User: The target is 4-carboxymuconolactone decarboxylase.

Target sequence: MTEDERYAAGLEVRRAVLGDKHVNRSLDNRTALTDEFQNLITRYAWGEIWTRPGLPRHTRSLLTIAMMVSLNRSEELALHLRAAKNNGVTRDEIKEVLMQTAIYAGVPAANSAFHLAQKVFDEMDADTGA

Starting nanobody, numbered sequentially: DVQLVESGGGVVQPGGSLRLSCVASGYTSSIILIGWYRQAPGKEREKVAHIEITGYIDYADSAKGRFTISRDESKNTVYLQMNSLRPEDTAAYYCRALTLYRPSQYWGQGTLVTVSS

Predicted structure:
Amino acid sequence: MTEDERYAAGLEVRRAVLGDKHVNRSLDNRTALTDEFQNLITRYAWGEIWTRPGLPRHTRSLLTIAMMVSLNRSEELALHLRAAKNNGVTRDEIKEVLMQTAIYAGVPAANSAFHLAQKVFDEMDADTGA
Amino acid sequence: DVQLVESGGGVVQPGGSLRLSCVASGYTSSIILIGWYRQAPGKEREKVAHIEITGYIDYADSAKGRFTISRDESKNTVYLQMNSLRPEDTAAYYCRALTLYRPSQYWGQGTLVTVSS
Repeated sequence: MTEDERYAAGLEVRRAVLGDKHVNRSLDNRTALTDEFQNLITRYAWGEIWTRPGLPRHTRSLLTIAMMVSLNRSEELALHLRAAKNNGVTRDEIKEVLMQTAIYAGVPAANSAFHLAQKVFDEMDADTGA
Repeated sequence: DVQLVESGGGVVQPGGSLRLSCVASGYTSSIILIGWYRQAPGKEREKVAHIEITGYIDYADSAKGRFTISRDESKNTVYLQMNSLRPEDTAAYYCRALTLYRPSQYWGQGTLVTVSS
């Protein structure tokens, strides 16, 4: 696999996981400082890891949410909560992941994650009129 | 290195059409995105449209429904078909390519589009 082939595969899966609007904004916001880093992310986070057949995108999305809770990465958590439906993850499954993190990452982190999840879901419902 | 040469600019009346061309040469296999930006007098340069290596096309809101970007890979050429032109489309139009390698961005010299009655 050439580097441009890895980039193309990564960009395709990045759009499928995070959505076209997010990826369009990311590409629009590239600067001389961030260009090469964004190319690295697209090739290796998306083109190399998210394309692996060993776990489906659904499972990878759940793992990523759990890691973002555990690492206190609230901006990235919000992004992946919003993206979860693109990967076939339900809100009931998100609840189960957050319940799990209460035990293994701590109740305060899980509590914060539940508040953020509620906020994200409310925003998504308002965007769709649902 | 990559070189980008634009052509097809000119003066048209409102409601008219123009087709811009951007010919890419050099190490074009490194291009991951190619498209069009514009800069009106006194304004910041803004995206018009681009084509990604995957074939995905993104249009700025101002271009949707009026402009069409396309690519002829056999000629290493990207086109911008501009229809229903308005005075606010008056700008210098630039071809831009992103690549995986350094330099990661390349710009053409620009082609001027003037829409006036």

Advisor: All structures and binding effects here come from computer prediction, not from experiment.

User: What happens in round one, with the nanobody mutations Ile32→Gln, Asp58→Asn, Thr99→Val and Gln105→Leu?

Advisor: The variant is predicted to bind far more weakly, so the start remains the running best. Originally, Ile32 in CDR1 rests against target Tyr7 and Asp58 in CDR2 hydrogen-bonds to target Asn24. In CDR3, Thr99 makes a backbone hydrogen bond with target Asn39, and Gln105 bonds to target Asp35. The variant has no reliable placement, so its contacts are unknown.

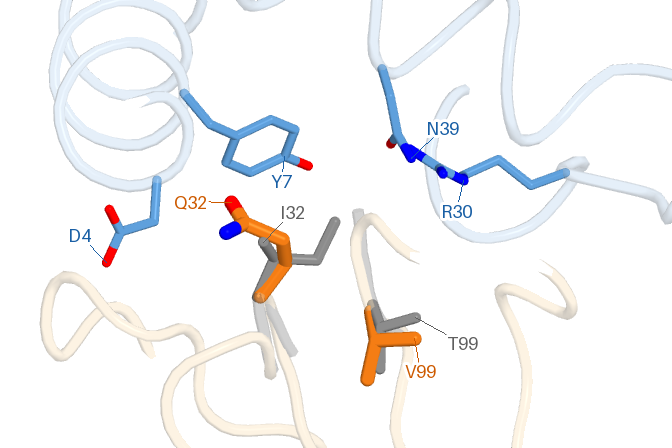
Ile32→Gln and Thr99→Val overlaid on the earlier pose near target Tyr7 and Asn39, with old side chains gray, new ones orange and target residues blue. Only one of the repeated predictions is pictured each time, with dashes for its possible hydrogen bonds; the text goes by what most predictions agree on, which may be fewer bonds.

User: And Ile31→Leu and Leu33→Tyr in CDR1, with Leu98→Ile in CDR3?

Advisor: This is a better predicted binder and becomes the running best. Leu33 only grazes target Leu27, whereas the longer, hydroxyl-bearing Tyr33 hydrogen-bonds to target Asp28. Position 31 makes no lasting contact either way, and Ile98 keeps leucine's contact with target Arg30. The nanobody's Arg96 also gains hydrogen bonds to the backbone of target Asp28 and Arg30. These new bonds plausibly explain the gain, though no mutation is isolated.

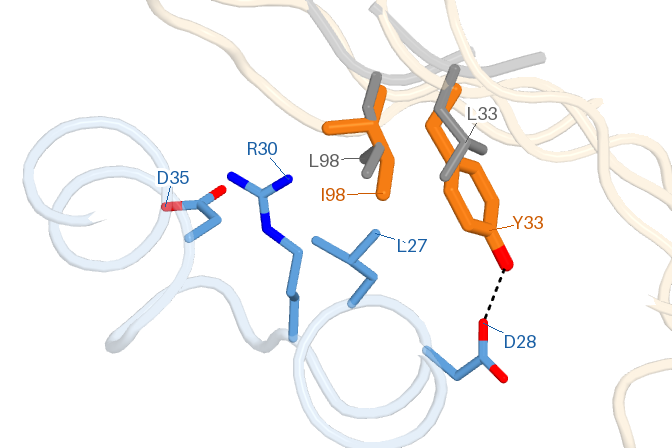
Leu98→Ile and Leu33→Tyr beside target Leu27, Asp28 and Arg30.

User: What about Arg96→Gln, Leu100→Phe and Arg102→Tyr, all in CDR3?

Advisor: It scores far below the running best, with no dependable pose. Arg96 supplies those backbone bonds, Leu100 nestles among target residues including Asp4 and Tyr7, and Arg102 forms a salt bridge with target Glu36. Removing two positive charges facing an acidic surface may be costly.

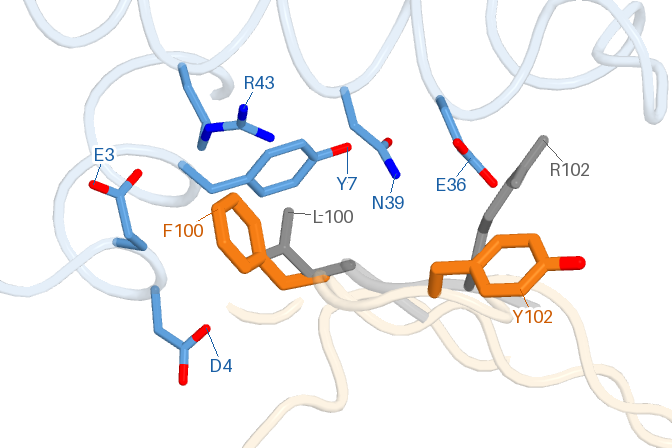
Leu100→Phe and Arg102→Tyr with target Asp4, Tyr7 and Glu36.

User: How does Ile53→Asp in CDR2 fare with Thr99→Val, Ser104→Gly and Gln105→Leu?

Advisor: The design is predicted to bind far more tightly, and all four carry forward. Leu105 trades glutamine's hydrogen bonds to target Thr31 and Asp35 for packing against both and Arg30, whose carbon atoms can suit a nonpolar neighbor. The others give up contacts: Asp53 leaves target Tyr7 and Ala8, Val99 leaves Asn39, and Gly104 loses serine's bond to Asp35.

Meanwhile, nanobody Ser30 and Tyr37 gain hydrogen bonds to target Asp4 and Asp28 respectively, while some packing elsewhere disappears. The nanobody may be settling differently, but credit belongs to the set. Val99 and Leu105 also appear in round one, so their company evidently matters.

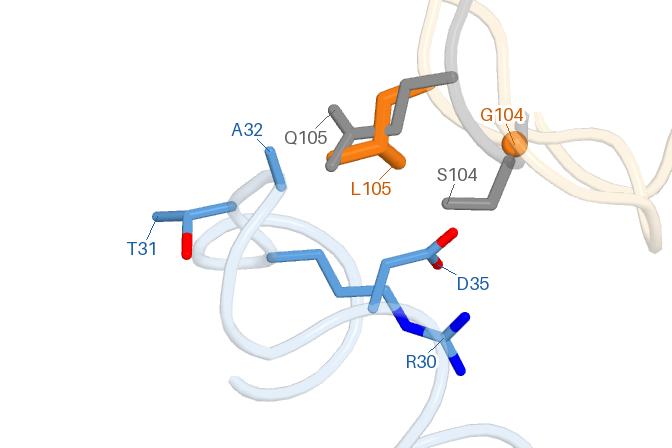
Gln105→Leu and Ser104→Gly beside target Arg30, Thr31 and Asp35.

User: Round five brings Tyr33→Thr, Asp58→Asn, Arg96→Pro and Arg102→Tyr. What follows?

Advisor: A far poorer predicted binder, which cannot be placed with confidence. In the running best, Tyr33 and Arg96 both hold target Leu27 and Asp28. Threonine is probably too short to do so, and proline cannot donate hydrogen bonds. Arg102's salt bridge is removed too, so Asp58's change beside target Asn24 cannot be judged separately.

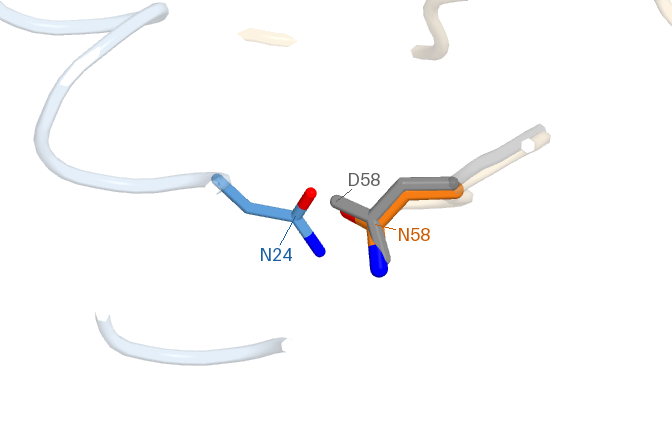
Asp58→Asn overlaid on the earlier pose beside target Asn24.

User: What do Tyr33→Asn, Tyr56→Trp, Ile98→Pro and Leu100→Val do?

Advisor: The variant is expected to be a much weaker binder. Tyr56 in CDR2 lies against target Arg15, Asp20 and Asn24, hydrogen-bonding to Arg15 and Asn24, and tryptophan is bulkier and lacks its hydroxyl. The other mutations shorten side chains touching target Leu27, Asp28, Asp4 and Tyr7. With no credible pose, any of these could be responsible.

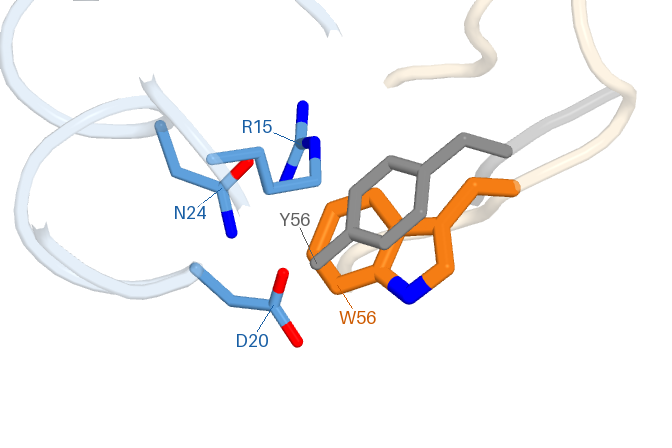
Tyr56→Trp overlaid on the earlier pose near target Arg15, Asp20 and Asn24.

User: And Ser30→Asn, Glu52→Tyr and Arg102→Tyr?

Advisor: Predicted binding is far worse, and the placement is uncertain. Ser30 in CDR1 bonds to target Asp4, while Glu52 in CDR2 pairs with target Arg15 and Arg102 with target Glu36. Neutral tyrosines can sustain neither salt bridge, a likely cost.

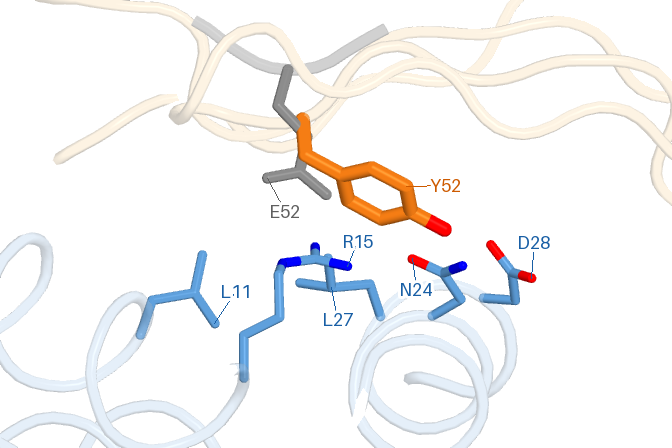
Glu52→Tyr overlaid on the earlier pose near target Leu11 and Arg15.

User: What comes of Ser29→Asp in CDR1 and Tyr101→Arg in CDR3?

Advisor: The pair scores above the running best and is kept. Position 29 has no persistent target contact before or after, and Arg101, like the tyrosine, only brushes target Asp35. The contacts do not explain this gain.

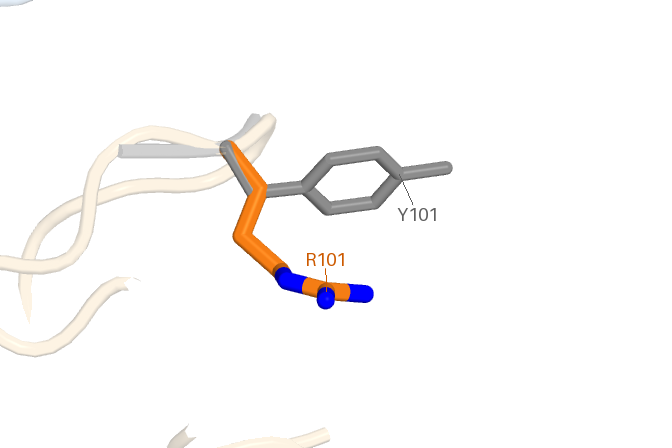
Tyr101→Arg, with no target residue close enough to be drawn.

User: How about Ser30→Gln, Asp58→Tyr, Ile98→Pro and Leu100→Gly?

Advisor: This variant is predicted to bind far worse, and no trustworthy pose emerges. Ser30 and Asp58 bond to target Asp4 and Asn24, where larger replacements may not fit. Proline constrains the loop where Ile98 meets target Leu27, and glycine removes the side chain covering target Asp4 and Tyr7.

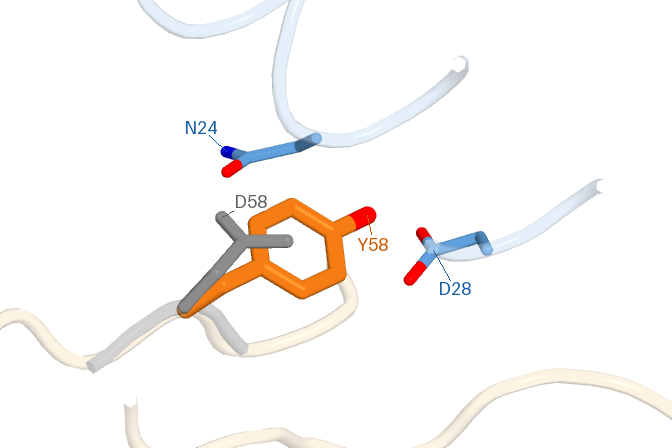
Asp58→Tyr overlaid on the earlier pose near target Asn24 and Asp28.

User: Round ten has Ile32→Gly, Asp58→Asn, Leu100→Trp and Arg102→Gly. How does it do?

Advisor: It scores far below the running best. Gly32 loses isoleucine's contact with target Tyr7, Asn58 touches target Asn24 without the hydrogen bond, and Gly102 gives up the salt bridge to target Glu36. Trp100 keeps target Tyr7, leaves Asp4, reaches Leu27 and makes backbone bonds with Asn39 and Arg43. Nanobody Ser30 also loses its bond, and Arg101 ends up near the like-charged target Arg43. The new contacts apparently cannot repay the losses.

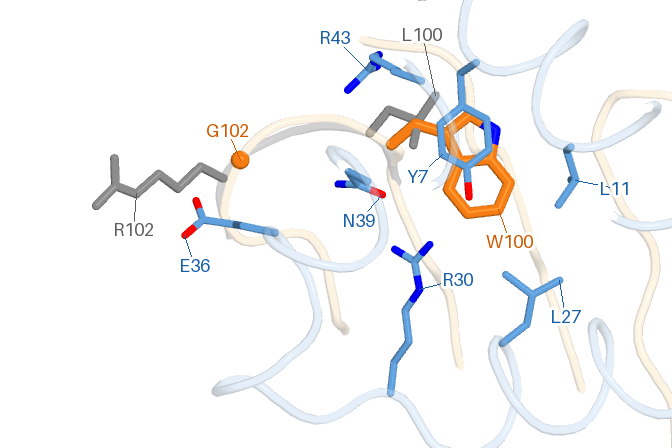
Leu100→Trp and Arg102→Gly among target Tyr7, Leu27, Glu36, Asn39 and Arg43.

User: What about Tyr33→Leu with Glu52→Asp?

Advisor: The result is a much poorer predicted binder, without a settled pose. Leucine cannot make Tyr33's hydrogen bond to target Asp28. Aspartate keeps Glu52's charge but is one carbon shorter, perhaps too short to reach target Arg15. The starting design holds a pose with Leu33, so leucine is not always incompatible with docking.

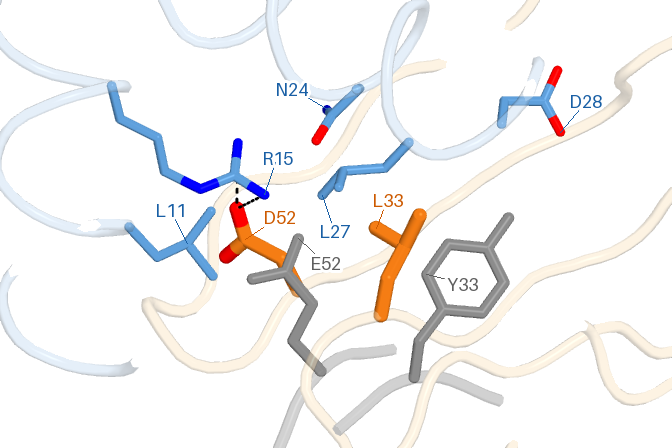
Glu52→Asp and Tyr33→Leu near target Arg15, Leu27 and Asp28.

User: And Arg96→Ser with Leu100→Pro?

Advisor: Binding is predicted to be far weaker, with no convincing placement. Serine probably cannot span the target backbone at Leu27, Asp28 and Arg30 as arginine does. Proline may bend CDR3 and lose leucine's packing against target Asp4 and Tyr7.

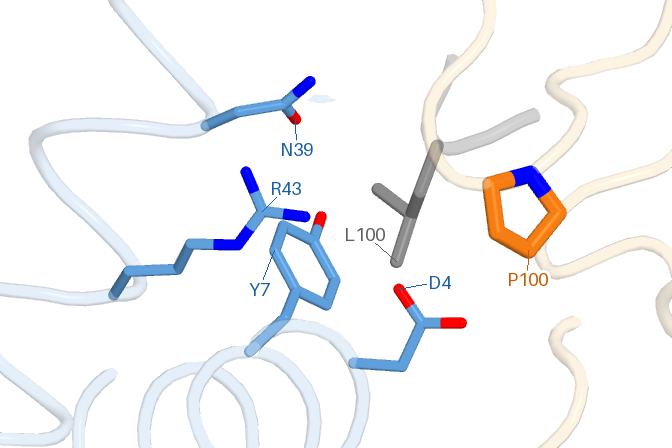
Leu100→Pro overlaid on the earlier pose near target Asp4 and Tyr7.

User: What happens with Ile32→Phe and Tyr56→Gln?

Advisor: This one is expected to be a far weaker binder, and its position is unresolved. Phenylalanine might crowd the spot where Ile32 meets target Tyr7. Glutamine can hydrogen-bond, but lacks the ring that Tyr56 lays against target Arg15, Asp20 and Asn24.

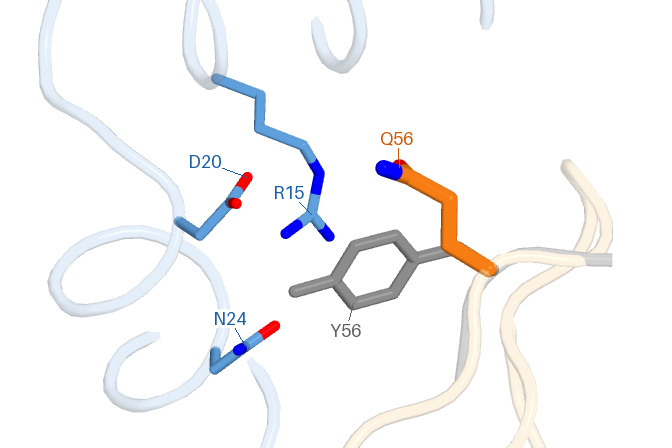
Tyr56→Gln overlaid on the earlier pose near target Arg15, Asp20 and Asn24.

User: How do Ile32→Leu, Tyr33→Leu and Ile98→Tyr fare?

Advisor: Together they score far below the running best and yield no reliable pose. Leu32 alters the shape facing target Tyr7, Leu33 again removes the bond to target Asp28, and Tyr98 puts a large ring where isoleucine meets target Leu27. Their effects cannot be separated.

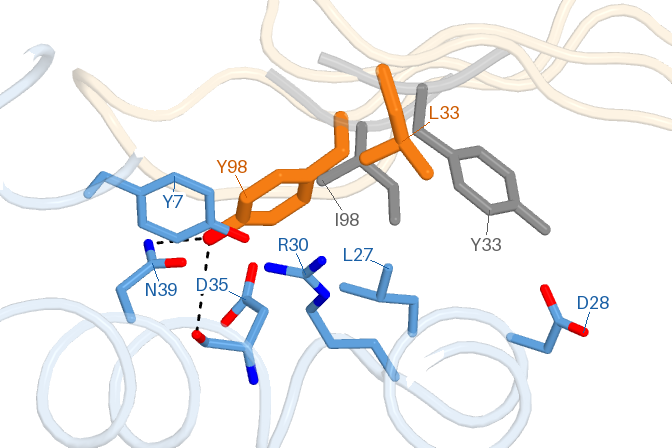
Ile98→Tyr and Tyr33→Leu near target Tyr7, Leu27 and Asp28.

User: And Tyr56→Phe with Leu100→Phe?

Advisor: The variant is predicted to bind much more weakly. Phe56 still lies against target Arg15 and Asp20, but loses both hydrogen bonds and the contact with Asn24. Phe100 keeps target Asp4 and Tyr7 and adds Asn39 and Arg43, while nanobody Ser30 loses its bond to Asp4. Extra packing seems not to replace the hydrogen bonds, although neither mutation is tested alone.

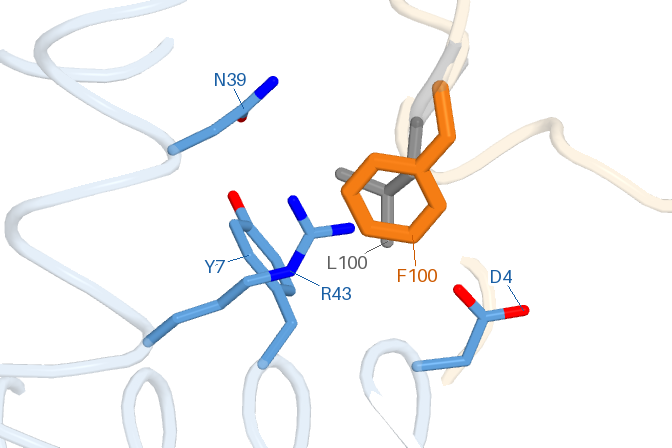
Leu100→Phe among target Asp4, Tyr7, Asn39 and Arg43.

User: Which design is best overall?

Advisor: The round eight design, which combines the mutations of rounds two, four and eight. It is predicted to bind far better than the start, with a confidently modelled interface.

Final sequence: DVQLVESGGGVVQPGGSLRLSCVASGYTDSLIYIGWYRQAPGKEREKVAHIEDTGYIDYADSAKGRFTISRDESKNTVYLQMNSLRPEDTAAYYCRAIVLRRPGLYWGQGTLVTVSS

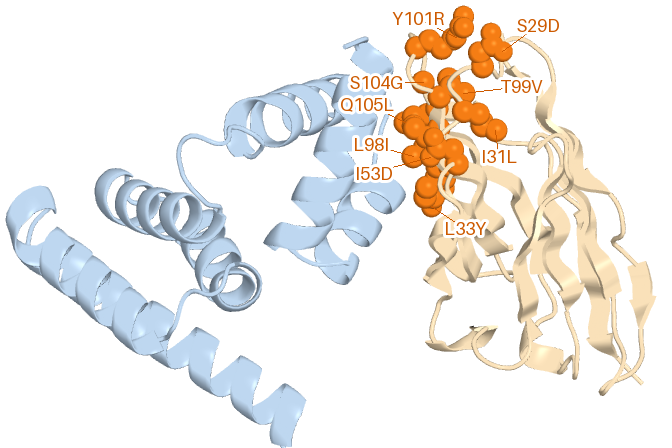
The final complex, with the target pale blue, the nanobody pale orange and side chains that differ from the start as orange spheres.

User: What does this target want from a binder?

Advisor: The predictions favor matched charges and hydrogen bonds along its mostly helical, acid-rich surface. Nanobody Glu52 pairs with target Arg15, Arg102 with target Glu36, and framework Lys47 with target Asp28. Tyrosines at nanobody positions 33 and 56 combine packing with hydrogen bonding, the first at target Leu27 and Asp28, the second at target Arg15 and Asn24. Long Arg96 reaches the target backbone at Leu27, Asp28 and Arg30, while small, polar Ser30 and Asp58 bond to target Asp4 and Asn24.

Medium-sized aliphatic side chains suit the rest: Ile32 and Leu100 at target Tyr7, Ile98 at target Leu27, and Leu105 at target Arg30, Thr31 and Asp35.

Because mutations always come in groups, each preference is an inference. The predictions argue against removing the salt bridges or either tyrosine's hydroxyl, shortening Arg96 or Glu52, putting proline at 96, 98 or 100, and placing aromatic rings at 32, 98 or 100.